Nanobody variants against TusB

The target is the bacterial sulfurtransferase complex subunit TusB: MLHIVNKSATERSSLESCLRMATKGSAVLLIEDAVYAATNGNAAAAKIQAAAADLKIYALGPDLAARGMAGRVLDGVNVVDYGGFVDLVAEHSNCQSWL

The starting nanobody, numbered sequentially rather than by an antibody scheme: QVQLQESGGGLVQAGESLRLSCAASGGTSDIYLEGWFRQAPGKEREFVASIKLSDGSEYAMDFVKGRFTISRDNSKNTLYLQMNSLKPEDTAVYYCAALTRRPGYDGYEIYLYWGQGTQVTVSS

Folding the sequences together gives this model.
Amino acid sequence: MLHIVNKSATERSSLESCLRMATKGSAVLLIEDAVYAATNGNAAAAKIQAAAADLKIYALGPDLAARGMAGRVLDGVNVVDYGGFVDLVAEHSNCQSWL
Amino acid sequence: QVQLQESGGGLVQAGESLRLSCAASGGTSDIYLEGWFRQAPGKEREFVASIKLSDGSEYAMDFVKGRFTISRDNSKNTLYLQMNSLKPEDTAVYYCAALTRRPGYDGYEIYLYWGQGTQVTVSS
């Protein structure tokens, strides 16, 4: 299962709901404003690091760079480019987008 | 449904240029991201470049930076890849891909569409 989250934790609870409901071994891709949760100093960082024990956590590199966060990514988060985004979608039979 | 058709491939000598085209038809208003991928014989498919349609932002991999330019004509729904200074290592089948994003039952639905590919062969 691929979960795609595009809203920051401060705007929506969708990231927290996604992390709680995702089946072990699922992939979570953070895009747009959701990439902030994958950075050092963000309030959601502890939740992301805890979730990485059971989930594969990805963040879209172009969105991190656009927000000045490319050098601040948490350990345990996999940074992917747009090619990695397409590969994740291609590799998963079910994709859920969280609004 | 989105349909993608590549064209512009062929046989060229090292140092020459080609321009690839990818015409999109069907539900093209839902396209979020378009890009080019390539697959050389015996190798895994690899990402080359993309355009995000909402803001026109472009991204290209370092191995083609400065040589390949991605662009899009939105009025024709056509994606381009201008390939300059071609090398034998650029020999591959080039694929156009599109990701769509549209409202669905549980938020947005994401779909991936591929073209059939166009062969590029660069001889030394």

All structures and outcomes here are predictions from a model, with no experimental test behind them.

What does D106->T + L112->F do to the starting nanobody? Both positions lie in CDR3, where D106 hydrogen-bonds to target Q96 through the backbone and L112 packs against target V86 and A90.

Result: The variant ranks lower, and the model cannot place it reliably. Phenylalanine may be too bulky for leucine's spot on the target helix, though threonine could also be responsible.

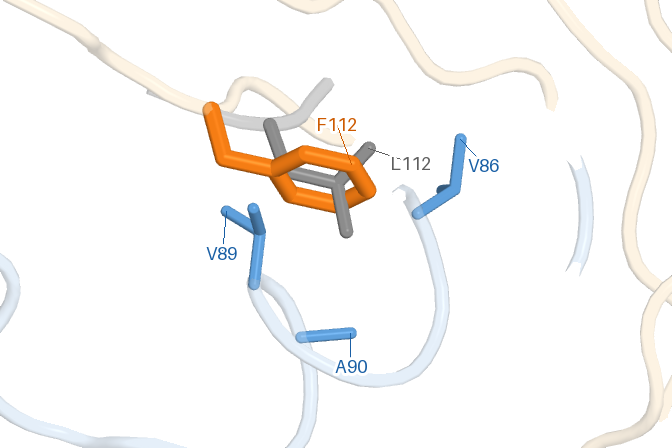
L112->F beside target V86, V89 and A90, with the old side chain gray, the new one orange and target residues blue. These views use one predicted model apiece and draw its polar contacts as dashes; the text counts only contacts that most of the models share.

How does D106->S + L112->R fare, altering the same links to target Q96, V86 and A90?

Result: Computed binding goes down, again without a dependable pose. Arginine brings charge to a nonpolar patch, a plausible cost that cannot be separated from the serine's effect.

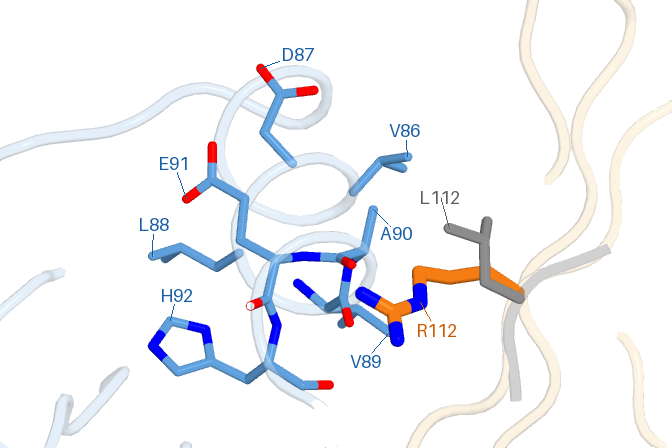
L112->R near target V86, V89 and A90, with the variant laid onto the earlier design's pose.

What about L99->K + R101->F in CDR3? Binder L99 rests on target F85, V86 and V89, while R101 forms a salt bridge with target E32.

Result: The pair is predicted to weaken binding, and the start remains the running best. No clear binding arrangement emerges. Lysine probably suits the hydrophobic helix face poorly, and the salt bridge is removed at the same time.

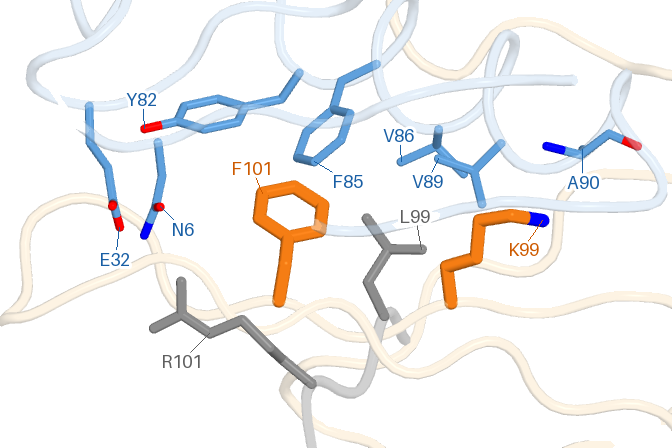
L99->K + R101->F with target E32, F85, V86 and V89.

What follows from R101->Y + D106->G, at the residues that pair with target E32 and hydrogen-bond to target Q96?

Result: This variant ranks higher and becomes the running best. Y101 hydrogen-bonds to target N6, G106 makes no lasting contact, and binder S50 loses its packing on target Y82. The salt bridge appears dispensable. Glycine may let the loop bend more favorably, but neither replacement is tested alone.

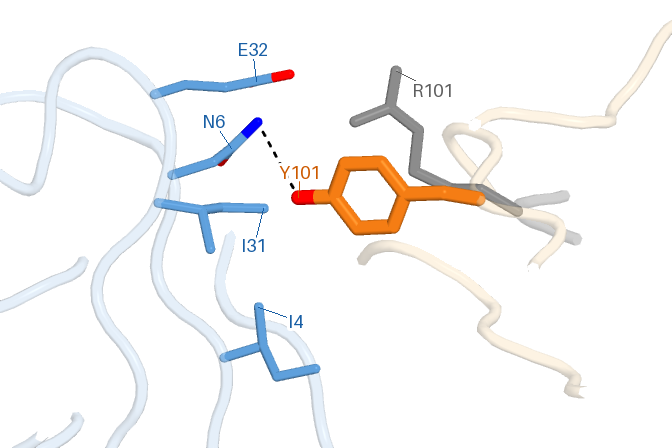
R101->Y among target I4, N6, I31 and E32.

How does L33->I + Y101->H compare with this running best? L33 in CDR1 lies against target Y82, and Y101 holds the hydrogen bond to target N6.

Result: The model finds it less likely to bind. I33 reaches both Y82 and F85 on the target, but binder Y32 loses F85 and H101 finds no stable partner. Histidine may be too short or too polar to stand in for tyrosine.

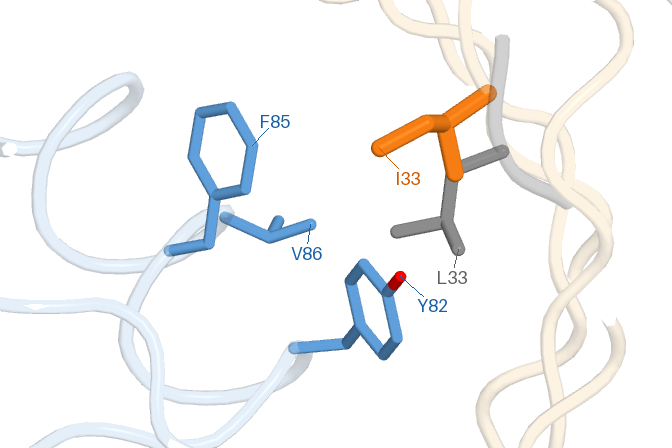
L33->I beside target Y82, F85 and V86.

What happens with L99->D + L112->P? Between them, these binder leucines cover target F85, V86, V89 and A90.

Result: Computed binding drops sharply, and the pose is uncertain. Aspartate puts a charge against hydrophobic side chains, while proline constrains the backbone and has less reach than leucine. Together they probably undo much of the grip on this helix.

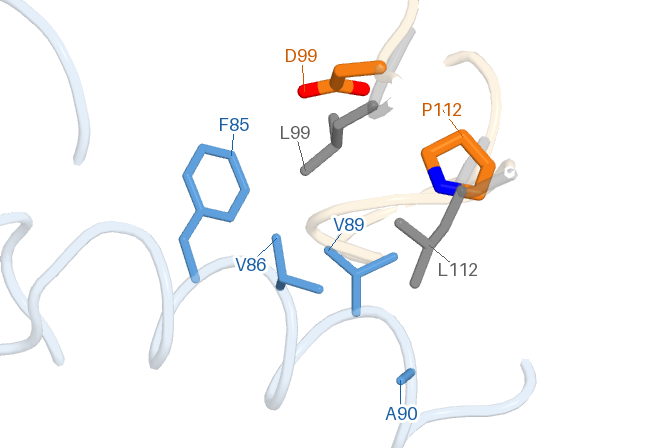
L99->D + L112->P near target F85, V86, V89 and A90, with the variant laid onto the earlier design's pose.

And Y108->V + L112->P? In the running best, CDR3 residue Y108 only grazes target S97, whereas L112 sits on target V86 and A90.

Result: The variant ranks far lower, with no trustworthy placement. Since Y108 offers so little contact and the previous variant shares the proline, losing L112 is the likelier cause.

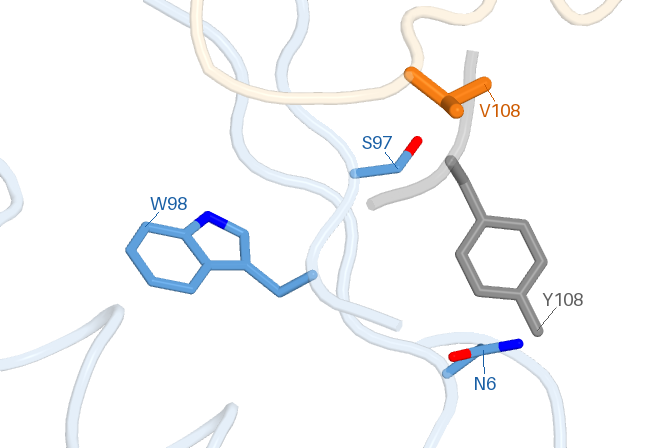
Y108->V near target N6, S97 and W98.

What is the effect of Y101->L + Y108->K, which replaces the hydrogen-bond partner of target N6 and the tyrosine brushing target S97?

Result: The pair is expected to enhance affinity, and both replacements are kept. L101 packs against the target's terminal L99, and binder I110 gains contact with target S97, while K108 has no consistent partner. Nonpolar packing at 101 may be worth more than the hydrogen bond, although lysine could contribute indirectly.

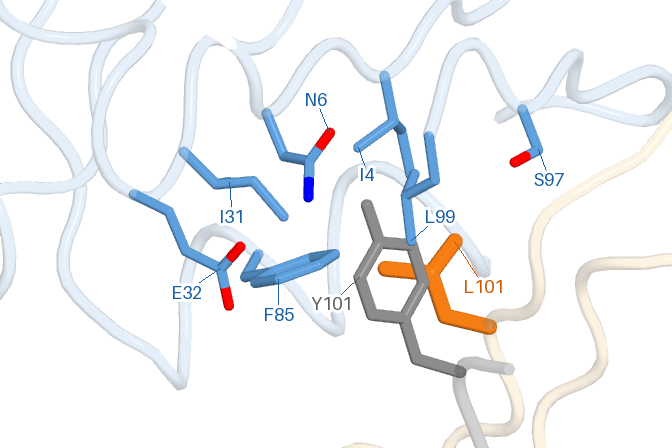
Y101->L with target I4, N6, F85 and L99.

How does the nanobody respond to S50->E + G104->A? S50 in CDR2 lightly touches target Y82, and G104 in CDR3 skims target Q96 and S97.

Result: It becomes much less likely to bind, by the model, which settles on no convincing pose. Light contact need not mean spare room: glutamate may crowd target Y82, and alanine may block a loop shape that glycine allows.

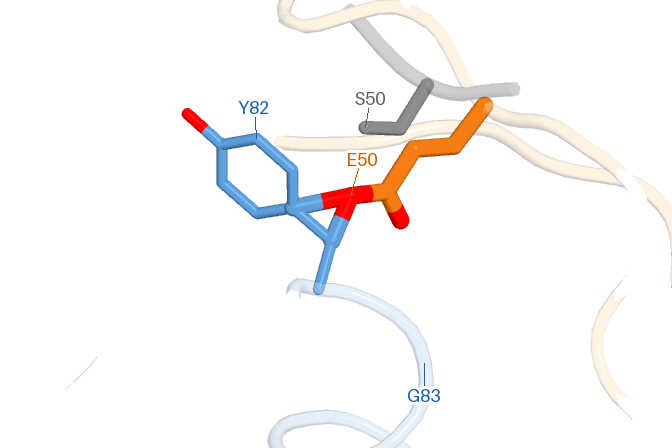
S50->E next to target Y82 and G83.

Where does K52->L + L53->W + L99->I rank? In CDR2, K52 packs against target E32 and forms a salt bridge with it, while L53 has no regular contact. Binder L99 now lies on target F85 and V89.

Result: It ranks below the running best. L52 hardly reaches target Y82, W53 finds no partner, and I99 shifts to target F85 and V86. Binder L112 picks up target V89, but binder Y32 loses a hydrogen bond to target E32. Isoleucine's branching may fit the helix less well, though any of the three replacements could be responsible.

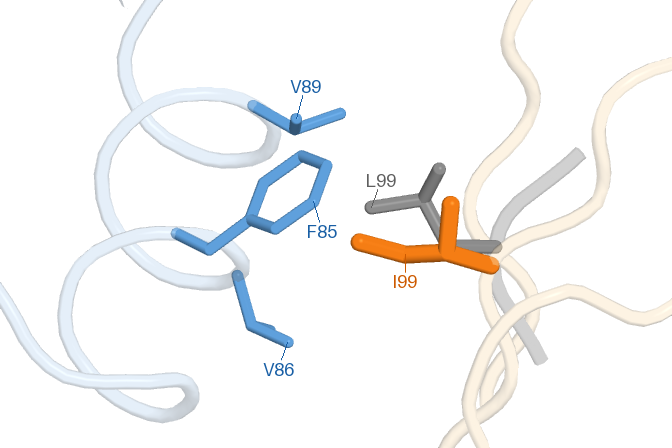
L99->I against target F85, V86 and V89.

What does K52->L + G107->E + Y111->K do? K52 is salt-bridged to target E32; in CDR3, G107 just brushes target C95 and Y111 makes no sustained contact.

Result: Computed binding goes up, and all three carry forward. L52 packs on target Y82 and E107 on target N94 and Q96, while K111 stays unengaged. Binder G104 gains backbone hydrogen bonds to target S97 and L99, and binder Y105 meets target Q96. Closer pairing with the target's terminal strand probably outweighs the lost links from binder positions 32 and 52 to target E32. K52->L also appears in the preceding, lower-ranked variant, so its value is unsettled.

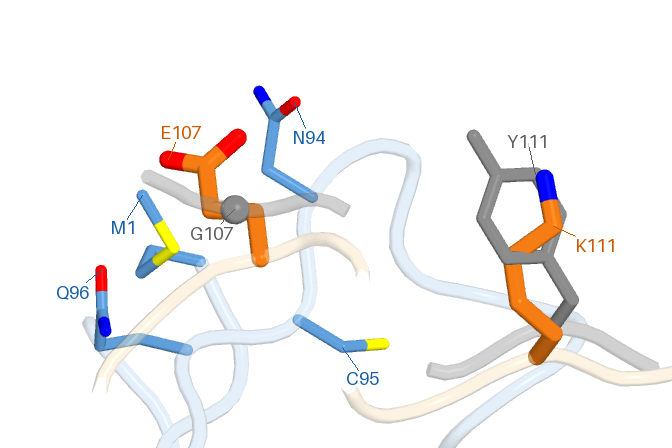
G107->E + Y111->K with target M1, N94, C95 and Q96.

What comes of L52->M + G106->S? L52 rests on target Y82, and G106 now shares a backbone-to-backbone hydrogen bond with target S97.

Result: The variant is predicted to weaken binding greatly. M52 keeps the Y82 contact, but S106 merely brushes target L99. Binder G104 loses both hydrogen bonds and L101 loses target L99, despite new contacts from binder Y32 and I110. This suggests that even a small side chain at 106 upsets the strand pairing.

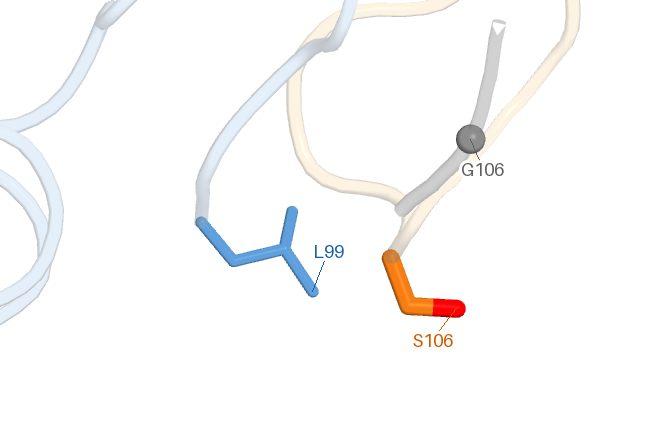
G106->S near target L99, with the old binder laid onto the new pose.

What if the variant is E58->T + L101->R? E58 in CDR2 has no persistent target contact, and L101 packs against target L99.

Result: It ranks much lower. T58 remains unengaged, and R101 restores the salt bridge with target E32. However, binder G104 loses its hydrogen bonds to target S97 and L99, and Y105 leaves target Q96. Arginine seems to win its charge pair at the expense of the loop's fit along the strand.

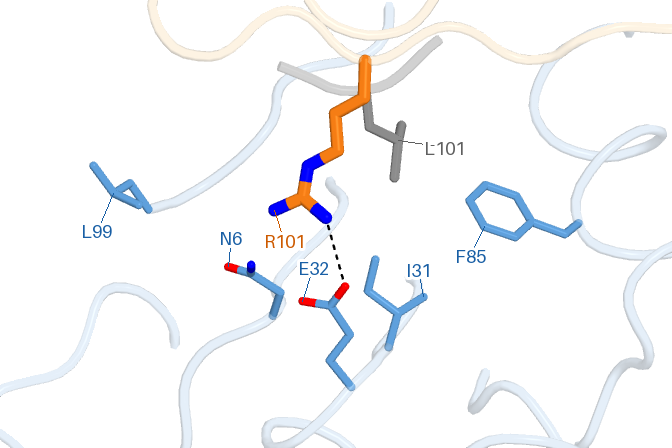
L101->R among target N6, E32, F85 and L99.

How does L99->W + G106->H turn out? Binder L99 contacts target F85 and V89, and G106 pairs with the backbone of target S97.

Result: A large loss of affinity is expected, and the model is unsure where the nanobody sits. Both replacements add bulk, so tryptophan may overfill the helix site while histidine disturbs the backbone pairing.

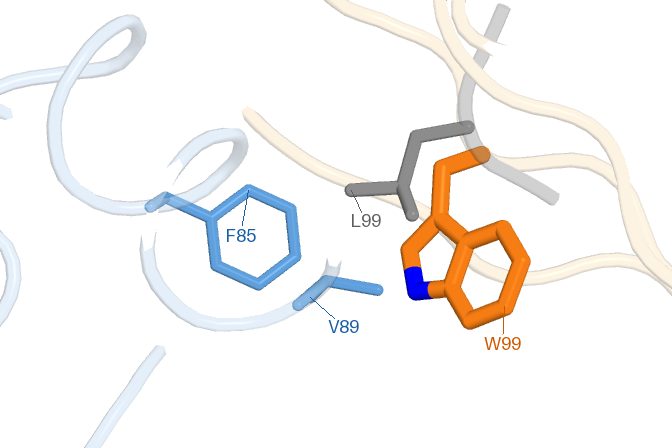
L99->W beside target F85 and V89.

What about L33->Y + Y105->F? Binder L33 touches target Y82, and Y105 in CDR3 lies against target Q96 and W98.

Result: Computed binding falls steeply, although both new side chains keep those partners. Binder Y32 trades packing on target F85 for a hydrogen bond to target E32, and binder S50 packs on target Y82 again. These modest shifts do not readily explain so large a drop.

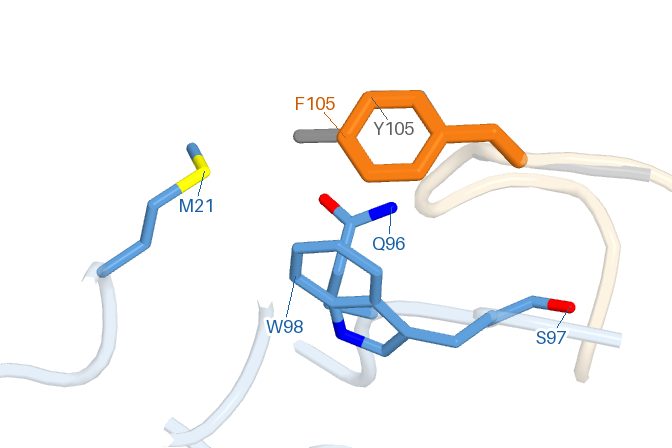
Y105->F with target M21, Q96, S97 and W98.

What is the outcome of I31->L + T100->V? Neither I31 in CDR1 nor T100 in CDR3 makes steady contact with the target.

Result: The variant is more likely to bind, by the model, and becomes the running best. Neither new residue engages the target, but binder G106 gains a backbone hydrogen bond to target Q96. The effect is probably indirect, perhaps through loop shape.

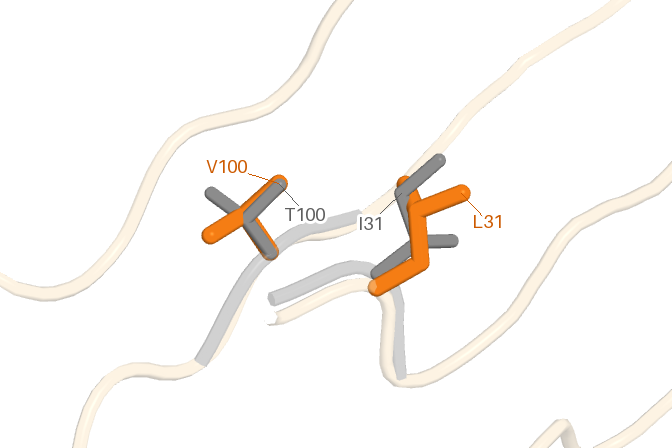
I31->L + T100->V, with no target residue close enough to be drawn.

This last variant is the best overall, ranking far above the start with a confidently predicted interface. It carries I31->L + K52->L + T100->V + R101->L + D106->G + G107->E + Y108->K + Y111->K.

Its sequence is: QVQLQESGGGLVQAGESLRLSCAASGGTSDLYLEGWFRQAPGKEREFVASILLSDGSEYAMDFVKGRFTISRDNSKNTLYLQMNSLKPEDTAVYYCAALVLRPGYGEKEIKLYWGQGTQVTVSS

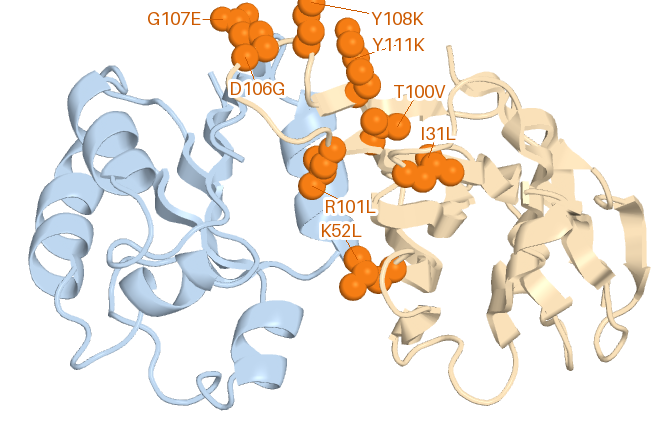
The whole final complex, with the target pale blue, the binder pale orange and side chains that differ from the start as orange spheres.

The predictions favor a binder that covers two features of TusB. One is the helix face formed by target Y82, G83, F85, V86, V89 and A90. It takes aromatic and aliphatic side chains: binder Y32, L33, L52 and Y59 around target Y82, framework F37, F47 and W114 near target G83 and V86, and binder L99, I110 and L112 toward target V89. Leucine is the favored residue at binder 99 and 112, as every variant with a charged, larger, beta-branched or proline replacement there ranks lower, always alongside other changes.

The other feature is the target's terminal stretch from C95 to L99. Here the model favors backbone hydrogen bonds from glycines at binder 104 and 106, packing from binder Y105 and E107, and a leucine at 101 against target F85 and L99. The predictions argue against adding side chains at those glycines, putting a long charged residue at binder 50, or pursuing a salt bridge to target E32 at the cost of the strand pairing.